# Fitting a nanobody to a helix-turn-helix protein

Our target was an HTH domain-containing protein from Cyanobium usitatum, possibly just one domain of it: MDFRKLCSALRLLETQGGDARIADAQIIALLMERGPQTYEQLCSHLALSNSAVSRTVQRLSAINRKGKPGFGLVAVERDPREGRRYLALLSQRGRVFLDGIEAS

Our starting binder was a 116-residue nanobody: QVQLQESGGGLVQPGGSLRLSCAASGDISKFNILGWYRQSPGKQRELVATISKRGSTYHVYSVKGRFTISRENAKNAWYLQMNSLKPEDTGVYYCHALSVRLGSSWGQGTQVTVSS

Modelled complex:
């Protein structure tokens, strides 16, 4: 995990308000470093349970598991090669905010 | 403290257009992110569009192709051009500026009403 990417993930979460958790920053930083990831890859790279990854991705998404707005920094899309599998990736909103934060 | 003031709201028929303006009391080039949010009665404030310091833009799906955010640093202003307005676009529109160092600044809001 690149230290600069972790710092950027923390700054991004800070700009959104609300309570950020360690796993939020870890997932964002990994997606910045490696691009789209399956839930299995997130579990493996971060040593997180399936439930922890699922809860965190939902918190980072536009709509959380309670049907209320989440951070809106991560999107989930079907894997084009395997339709039963999903990929987590930075949302378009998240990329625009990162562009503003890292403008140098 | 930078103060923000919206203008350009009003009553318009479906299919019509409005242009919202946000005037800032200071230099907007220092903000990392500029944006427009809206709040309909009984709902939470939601992002409509945003533009980064470097010019990258994002529009929510419900307004993409109809609304366009733009900025004029020289005038310390940014805009929301709203075309093909629908009744579901009705709400109070707020301009927003975000600095990583200084936090968020918000305008007081301008009412947009789309009805026949």
């Amino acid at each position: 995990m690149d230290f600069r990417k972790l710092c950027s993930a923390l700054r991004l979460l800070e700009t959104q308000g609300g309570d950020a958790r360690i796993a939020d920053a870890q997932i964002i930083a990994l997606l910045m470093e490696r691009g789209p990831q399956t839930y299995e890859q997130l579990c493996s790279h971060l040593a997180l349970s399936n439930s922890a990854v699922s809860r965190t991705v939902q918190r980072l998404s536009a709509i959380n598991r309670k049907g209320k707005p989440g951070f809106g920094l991560v999107a989930v899309e079907r894997d084009p090669r395997e339709g039963r599998r999903y990929l987590a990736l930075l949302s378009q909103r998240g990329r625009v905010f990162l562009d503003g934060i890292e403008a140098s | 403290q930078v103060q923000l003031q919206e203008s350009g709201g009003g009553l318009v028929q479906p299919g019509g257009s409005l242009r919202l303006s946000c005037a800032a009391s200071g230099d907007i080039s220092k903000f990392n992110i500029l944006g427009w949010y809206r709040q309909s009665p009984g709902k939470q404030r939601e992002l409509v569009a945003t533009i980064s310091k470097r010019g990258s833009t994002y529009h929510v799906y419900s307004v993409k192709g109809r609304f366009t955010i733009s900025r004029e640093n020289a005038k310390n202003a940014w805009y929301l051009q709203m075309n093909s307005l629908k009744p579901e676009d009705t709400g109070v529109y707020y301009c927003h500026a975000l600095s990583v160092r200084l936090g968020s600044s918000w305008g007081q809001g301008t009412q947009v009403t789309v009805s026949s």

Let's begin with the site. On the target it comprised the helical residues R11, E14, T15, Q92, R93, V96, F97 and D99 through E102, along with A103 and S104 in a loop. I'll number both chains sequentially, without any antibody numbering scheme.

The binder's CDR1 set N32 against target G100 and I33 against F97. In CDR2, S52, R54 and S56 gathered around target D99, K53 touched A103, and Y58 lay across Q92, R93 and V96. Framework L47 also met R93, while in CDR3, L98 rested on target T15 and V100 on I101.

Every structure and binding change you'll hear about was computed, and none was measured. A script chose the mutations, building each mutant on the best design so far, which I'll call the incumbent. Mutations always refer to the binder.

## 1. V100T

The V100T mutant gained predicted affinity and became the incumbent. The valine in CDR3 had packed against target I101, whereas threonine only grazed R11, T15 and I101. Threonine keeps valine's shape but trades a methyl for a hydroxyl, which may suit this partly polar patch. These light contacts, though, don't really explain the gain.

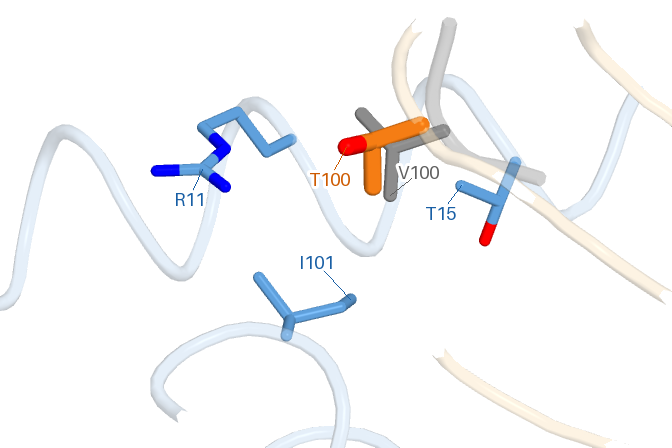
V100T is shown near R11, T15 and I101, with the old side chain gray, the new one orange and the target's residues blue. Only one of the repeated predictions is pictured each time, with dashes for its possible hydrogen bonds; the discussion ignores those that don't recur across predictions.

## 2. R54N

With R54N, modelled affinity seemingly fell far below the incumbent's, and no reliable binding arrangement emerged. Consider what this CDR2 arginine had been doing. It formed a salt bridge with target D99, packed against D99 and A103, and hydrogen-bonded to the backbone of E102. Asparagine is short and neutral, so it presumably lacked both the reach and the charge for that job.

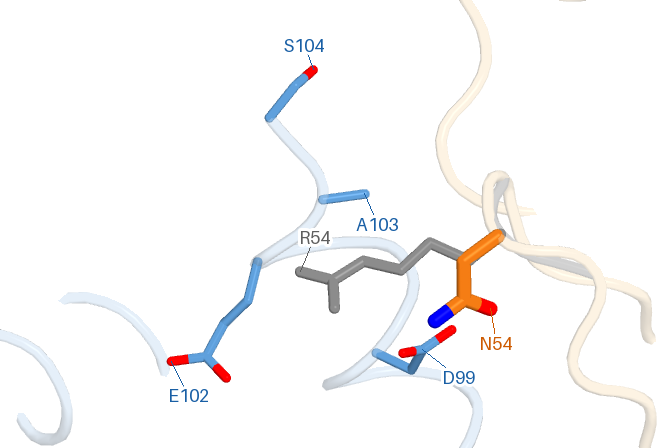
R54N is overlaid on the incumbent's pose, beside target D99, E102, A103 and S104.

## 3. T57A and L98M

Taken as a pair, T57A and L98M may well bind far less tightly than the incumbent, according to the prediction. The mutant could not be placed on the target with confidence. T57 in CDR2 had only brushed target Q92 and V96, and binder L98 had packed on T15. Alanine removed a hydroxyl and a branch, and methionine added flexibility, but we can't say which mattered.

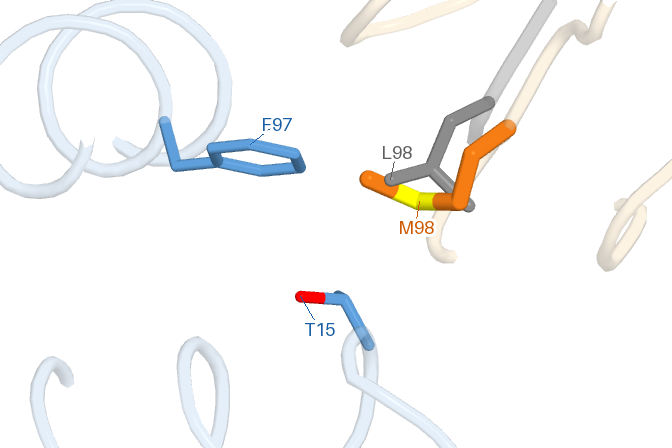
L98M is shown with target T15 and F97.

## 4. I33V and S56K

The mutant carrying I33V and S56K lost a great deal of predicted affinity, and its position on the target was uncertain. Binder I33 had packed on target F97, while S56 had touched V96 and hydrogen-bonded to D99. Valine may have been too short, or lysine too long for its spot, despite the negative charge nearby. This mutant alone couldn't separate those possibilities.

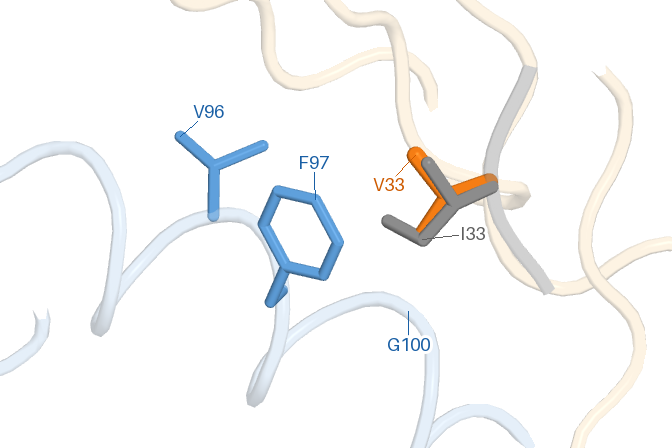
I33V is superimposed on the incumbent's pose, near target V96, F97 and G100.

## 5. L98E

The computed affinity of L98E appeared far lower than the incumbent's, with no trustworthy pose. The binder's leucine had offered a nonpolar surface to target T15. Glutamate put a charge there instead, and burying a charge without a partner is costly. The target's own E14 may also have repelled it.

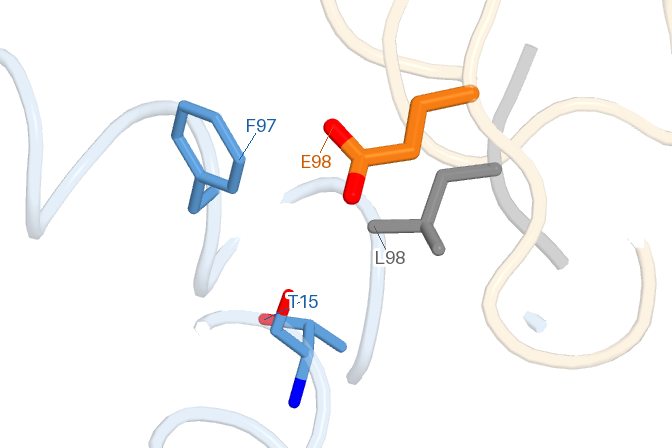
L98E is shown beside target T15 and F97.

## 6. L98Y

On its own, L98Y was predicted to bind more tightly than the incumbent, and it took over, carrying T100 along. Tyrosine kept the leucine's packing on target T15 and extended to E14, both packing against it and forming a hydrogen bond. Elsewhere, binder I33 picked up target G100, and L47 picked up F97. My reading is that the ring preserved a nonpolar face while delivering a hydroxyl to the acid.

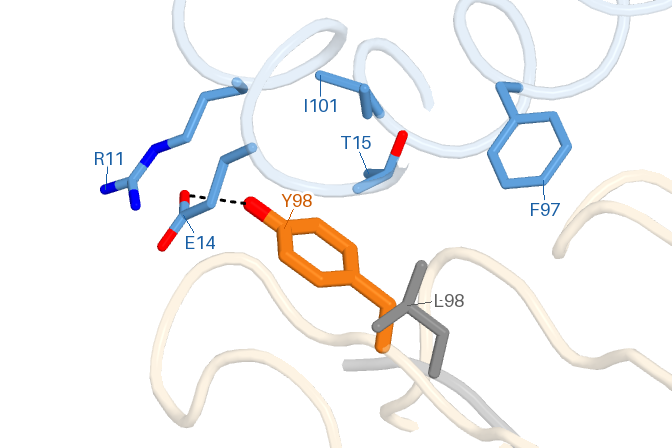
L98Y is shown among target R11, E14, T15, F97 and I101.

## 7. I33V

The I33V mutant, now without S56K, lost much of its predicted affinity. Isoleucine had covered target F97 and G100, but valine, one carbon shorter, reached only F97. Binder L47 also left F97, and Y98 lost its hold on E14. A new backbone hydrogen bond from binder T57 to target Q92 didn't compensate. That one carbon seems to have helped seat the wider interface.

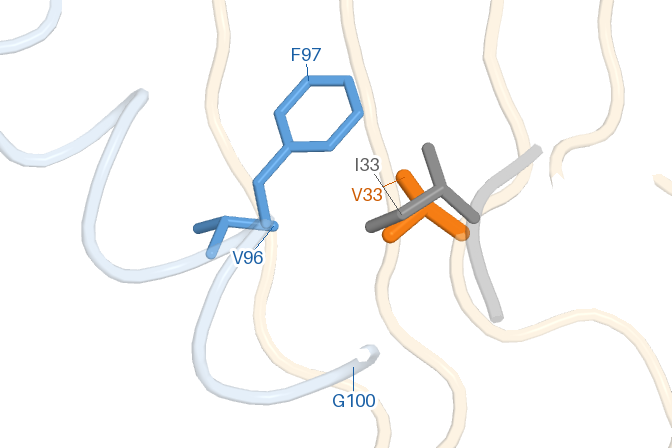
I33V is shown against target V96, F97 and G100.

## 8. N32F and R54Y

Compared with the incumbent, N32F with R54Y seemed to have far lower modelled affinity, and no dependable complex was found. Binder N32 had hydrogen-bonded to the backbone of target G100 and packed on G100 and I101. Phenylalanine's side chain cannot form such a bond, and tyrosine cannot replace the salt bridge from R54 to target D99. Either change might have been enough.

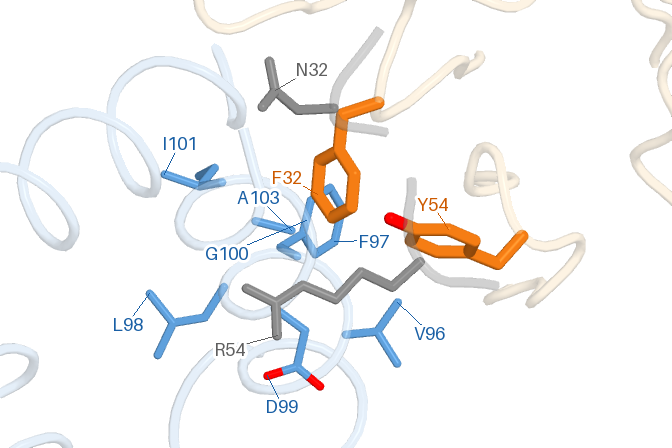
N32F and R54Y are shown along the target stretch from V96 to I101, together with A103.

## 9. R54H

Taken alone, R54H was expected to bind far less tightly than the incumbent. Histidine packed on target D99 and S104 and hydrogen-bonded to the D99 backbone, but the salt bridge and the bond to E102 were gone. Although binder S56 gained packing on D99, I33 lost target G100, K53 lost A103 and T100 lost R11. As with asparagine, a shorter and largely neutral side chain was apparently a poor substitute for arginine.

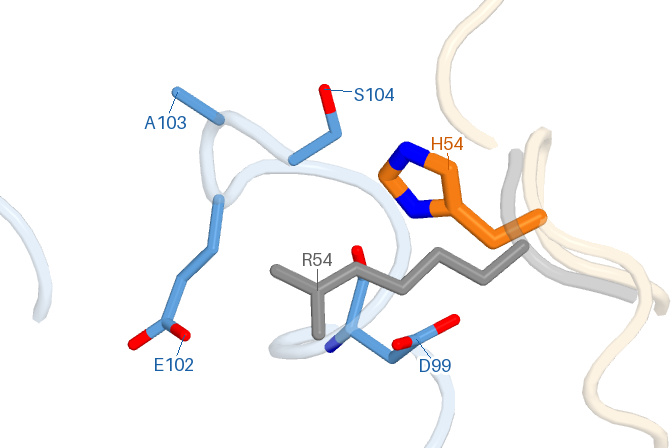
R54H is shown with target D99, E102, A103 and S104.

## 10. S56N

The S56N mutant roughly kept its predicted affinity, so the incumbent stayed. Asparagine preserved the serine's hydrogen bond to target D99 but gave up the packing on V96, and binder R54 lost its bond to the E102 backbone. That suggests the link to D99 mattered more here than the touch on V96.

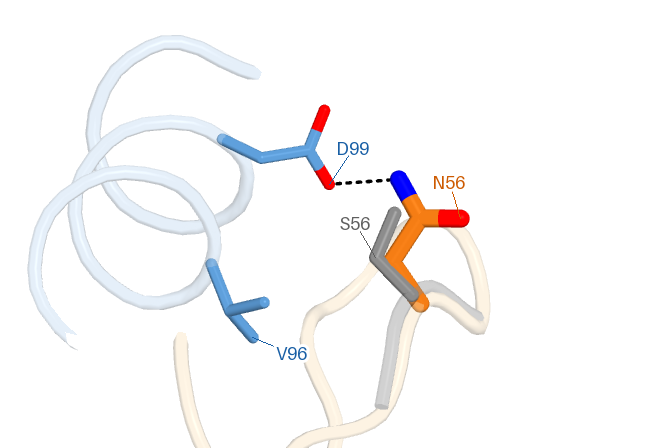
S56N is shown next to target V96 and D99.

## 11. T50Y

For T50Y, computed affinity looked lower than the incumbent's. This CDR2 threonine had packed only on target F97. Tyrosine spread across R93, V96 and F97 and hydrogen-bonded to the R93 backbone. Binder Y37 also bonded to target Q16, and Y98 reached F97 and I101.

But notice the cost: binder I33 lost target G100, L47 lost F97, and S52 lost its packing on D99. The bulky ring probably shifted the binder, and the new contacts didn't repay the old ones.

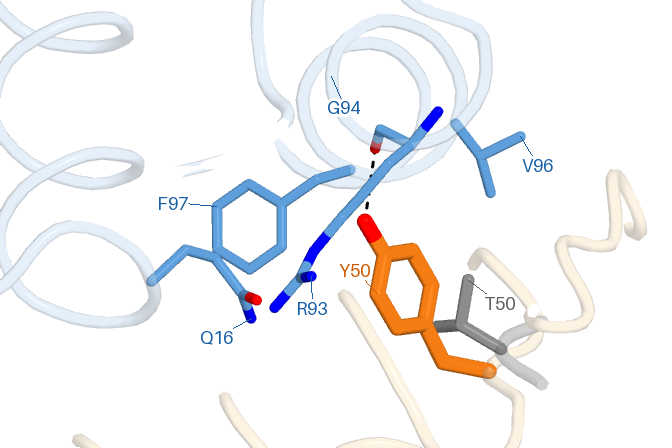
T50Y is shown with target Q16, R93, G94, V96 and F97.

## 12. Y58K

By itself, Y58K may well bind far less tightly than the incumbent, the prediction suggested, and it had no convincing placement. The CDR2 tyrosine had lain across target Q92, R93 and V96. Lysine offered no such broad face, and it would have brought a positive charge close to R93. Lost packing and repulsion were both plausible causes.

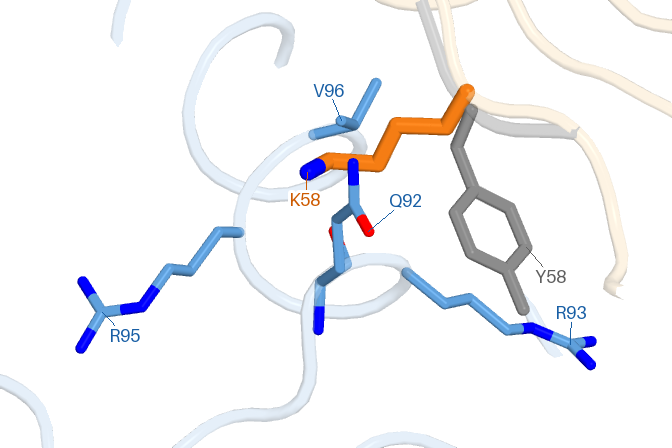
Y58K is laid onto the incumbent's pose, by target Q92, R93, R95 and V96.

## 13. S56T and Y98H

The S56T and Y98H mutant lost predicted affinity heavily, and its docking was unreliable. Threonine retained the hydroxyl that serine had offered target D99, but added a branch near V96. Histidine retained a ring, but may have fallen short of target E14, which tyrosine had reached. Neither mutation was tested alone, so the cause remained open.

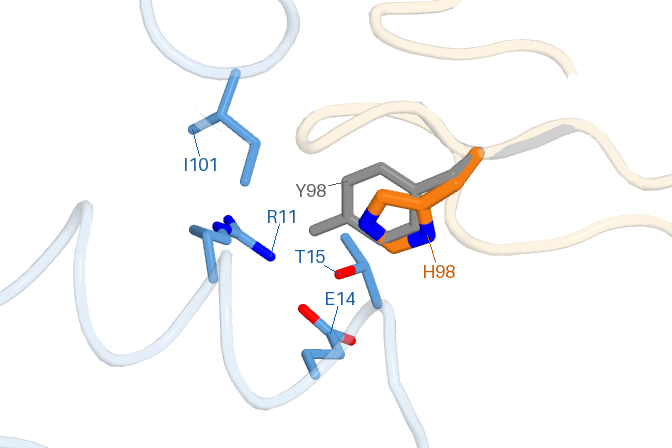
Y98H is overlaid on the incumbent's pose, near target R11, E14, T15 and I101.

## 14. S52N

The modelled affinity of S52N was, it seemed, far below the incumbent's. Serine had packed on target D99 and hydrogen-bonded to it, whereas asparagine merely touched G100. Its neighbours suffered too: binder K53 left target A103, and R54 lost its packing on D99 and its bond to E102. The swap that position 56 had tolerated apparently needed more room than position 52 could offer.

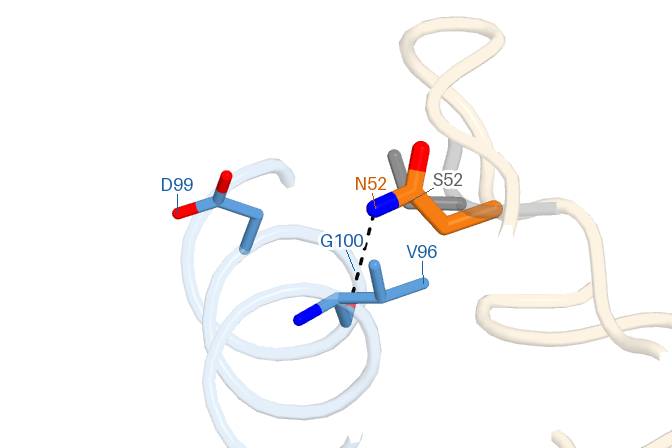
S52N is shown near target V96, D99 and G100.

## 15. Y98K

Considered alone, Y98K was predicted to bind far less tightly than the incumbent, with no credible pose. You might have expected lysine to pair with target E14. However, it gave up the ring that had packed on E14 and T15, and it may have been repelled by target R11. With both glutamate and lysine faring badly, this position seemed to prefer an uncharged side chain that packs well.

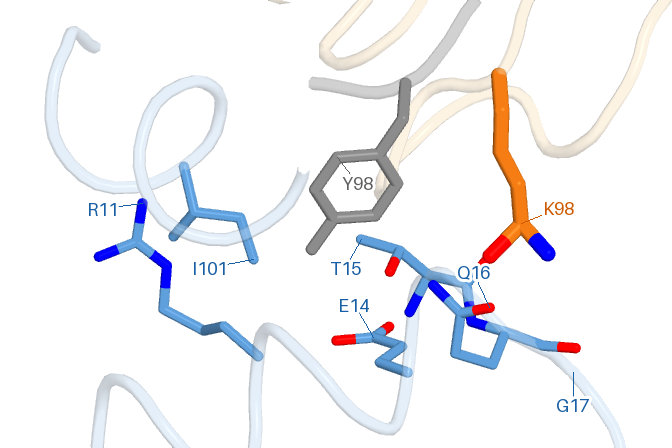
Y98K is shown with target R11, E14, T15, Q16, G17 and I101.

## 16. I33L and T50V

The mutant combining I33L and T50V gained predicted affinity and became the incumbent. Leucine kept target F97 and G100 and also reached I101. Valine stayed on F97, replacing threonine's hydroxyl with a methyl at little change in size. Binder Y98 stopped packing on target E14 but kept its hydrogen bond. A better nonpolar fit around F97 is a reasonable inference, though neither mutation can claim the credit alone.

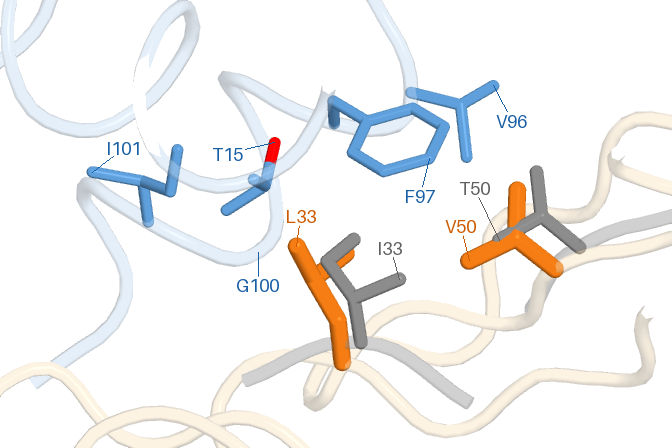
I33L and T50V are shown with target T15, V96, F97, G100 and I101.

## What the target wanted

The best design overall carried I33L, T50V, L98Y and V100T. Its interface was confidently modelled, and its predicted binding was far stronger than at the start.

Here is its sequence: QVQLQESGGGLVQPGGSLRLSCAASGDISKFNLLGWYRQSPGKQRELVAVISKRGSTYHVYSVKGRFTISRENAKNAWYLQMNSLKPEDTGVYYCHAYSTRLGSSWGQGTQVTVSS

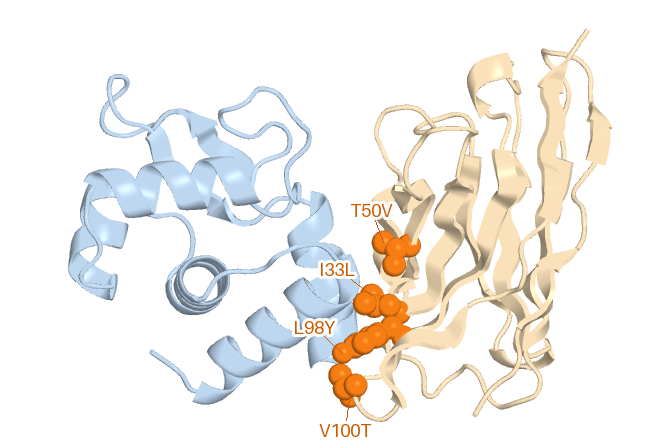
The final complex is shown with the target pale blue, the binder pale orange and the side chains that differ from the start as orange spheres.

So what did the predictions favor? Around target D99, they favored a long, positive arginine at binder position 54, a small serine at 52, and a hydrogen-bonding serine or asparagine at 56. Over target F97, G100 and I101, they favored leucine at 33 together with a compact valine at 50, while binder N32 bonded to the target backbone.

They also favored tyrosines at binder positions 58 and 98, the first lying across target Q92, R93 and V96 and the second joining E14 to T15. Threonine was preferred to valine at 100, where it ended up against target R11.

The changes to avoid, by these predictions, were shortening 33, enlarging 52, putting a bulky ring at 50, replacing the arginine at 54, and placing lysine at 58 or either charge at 98.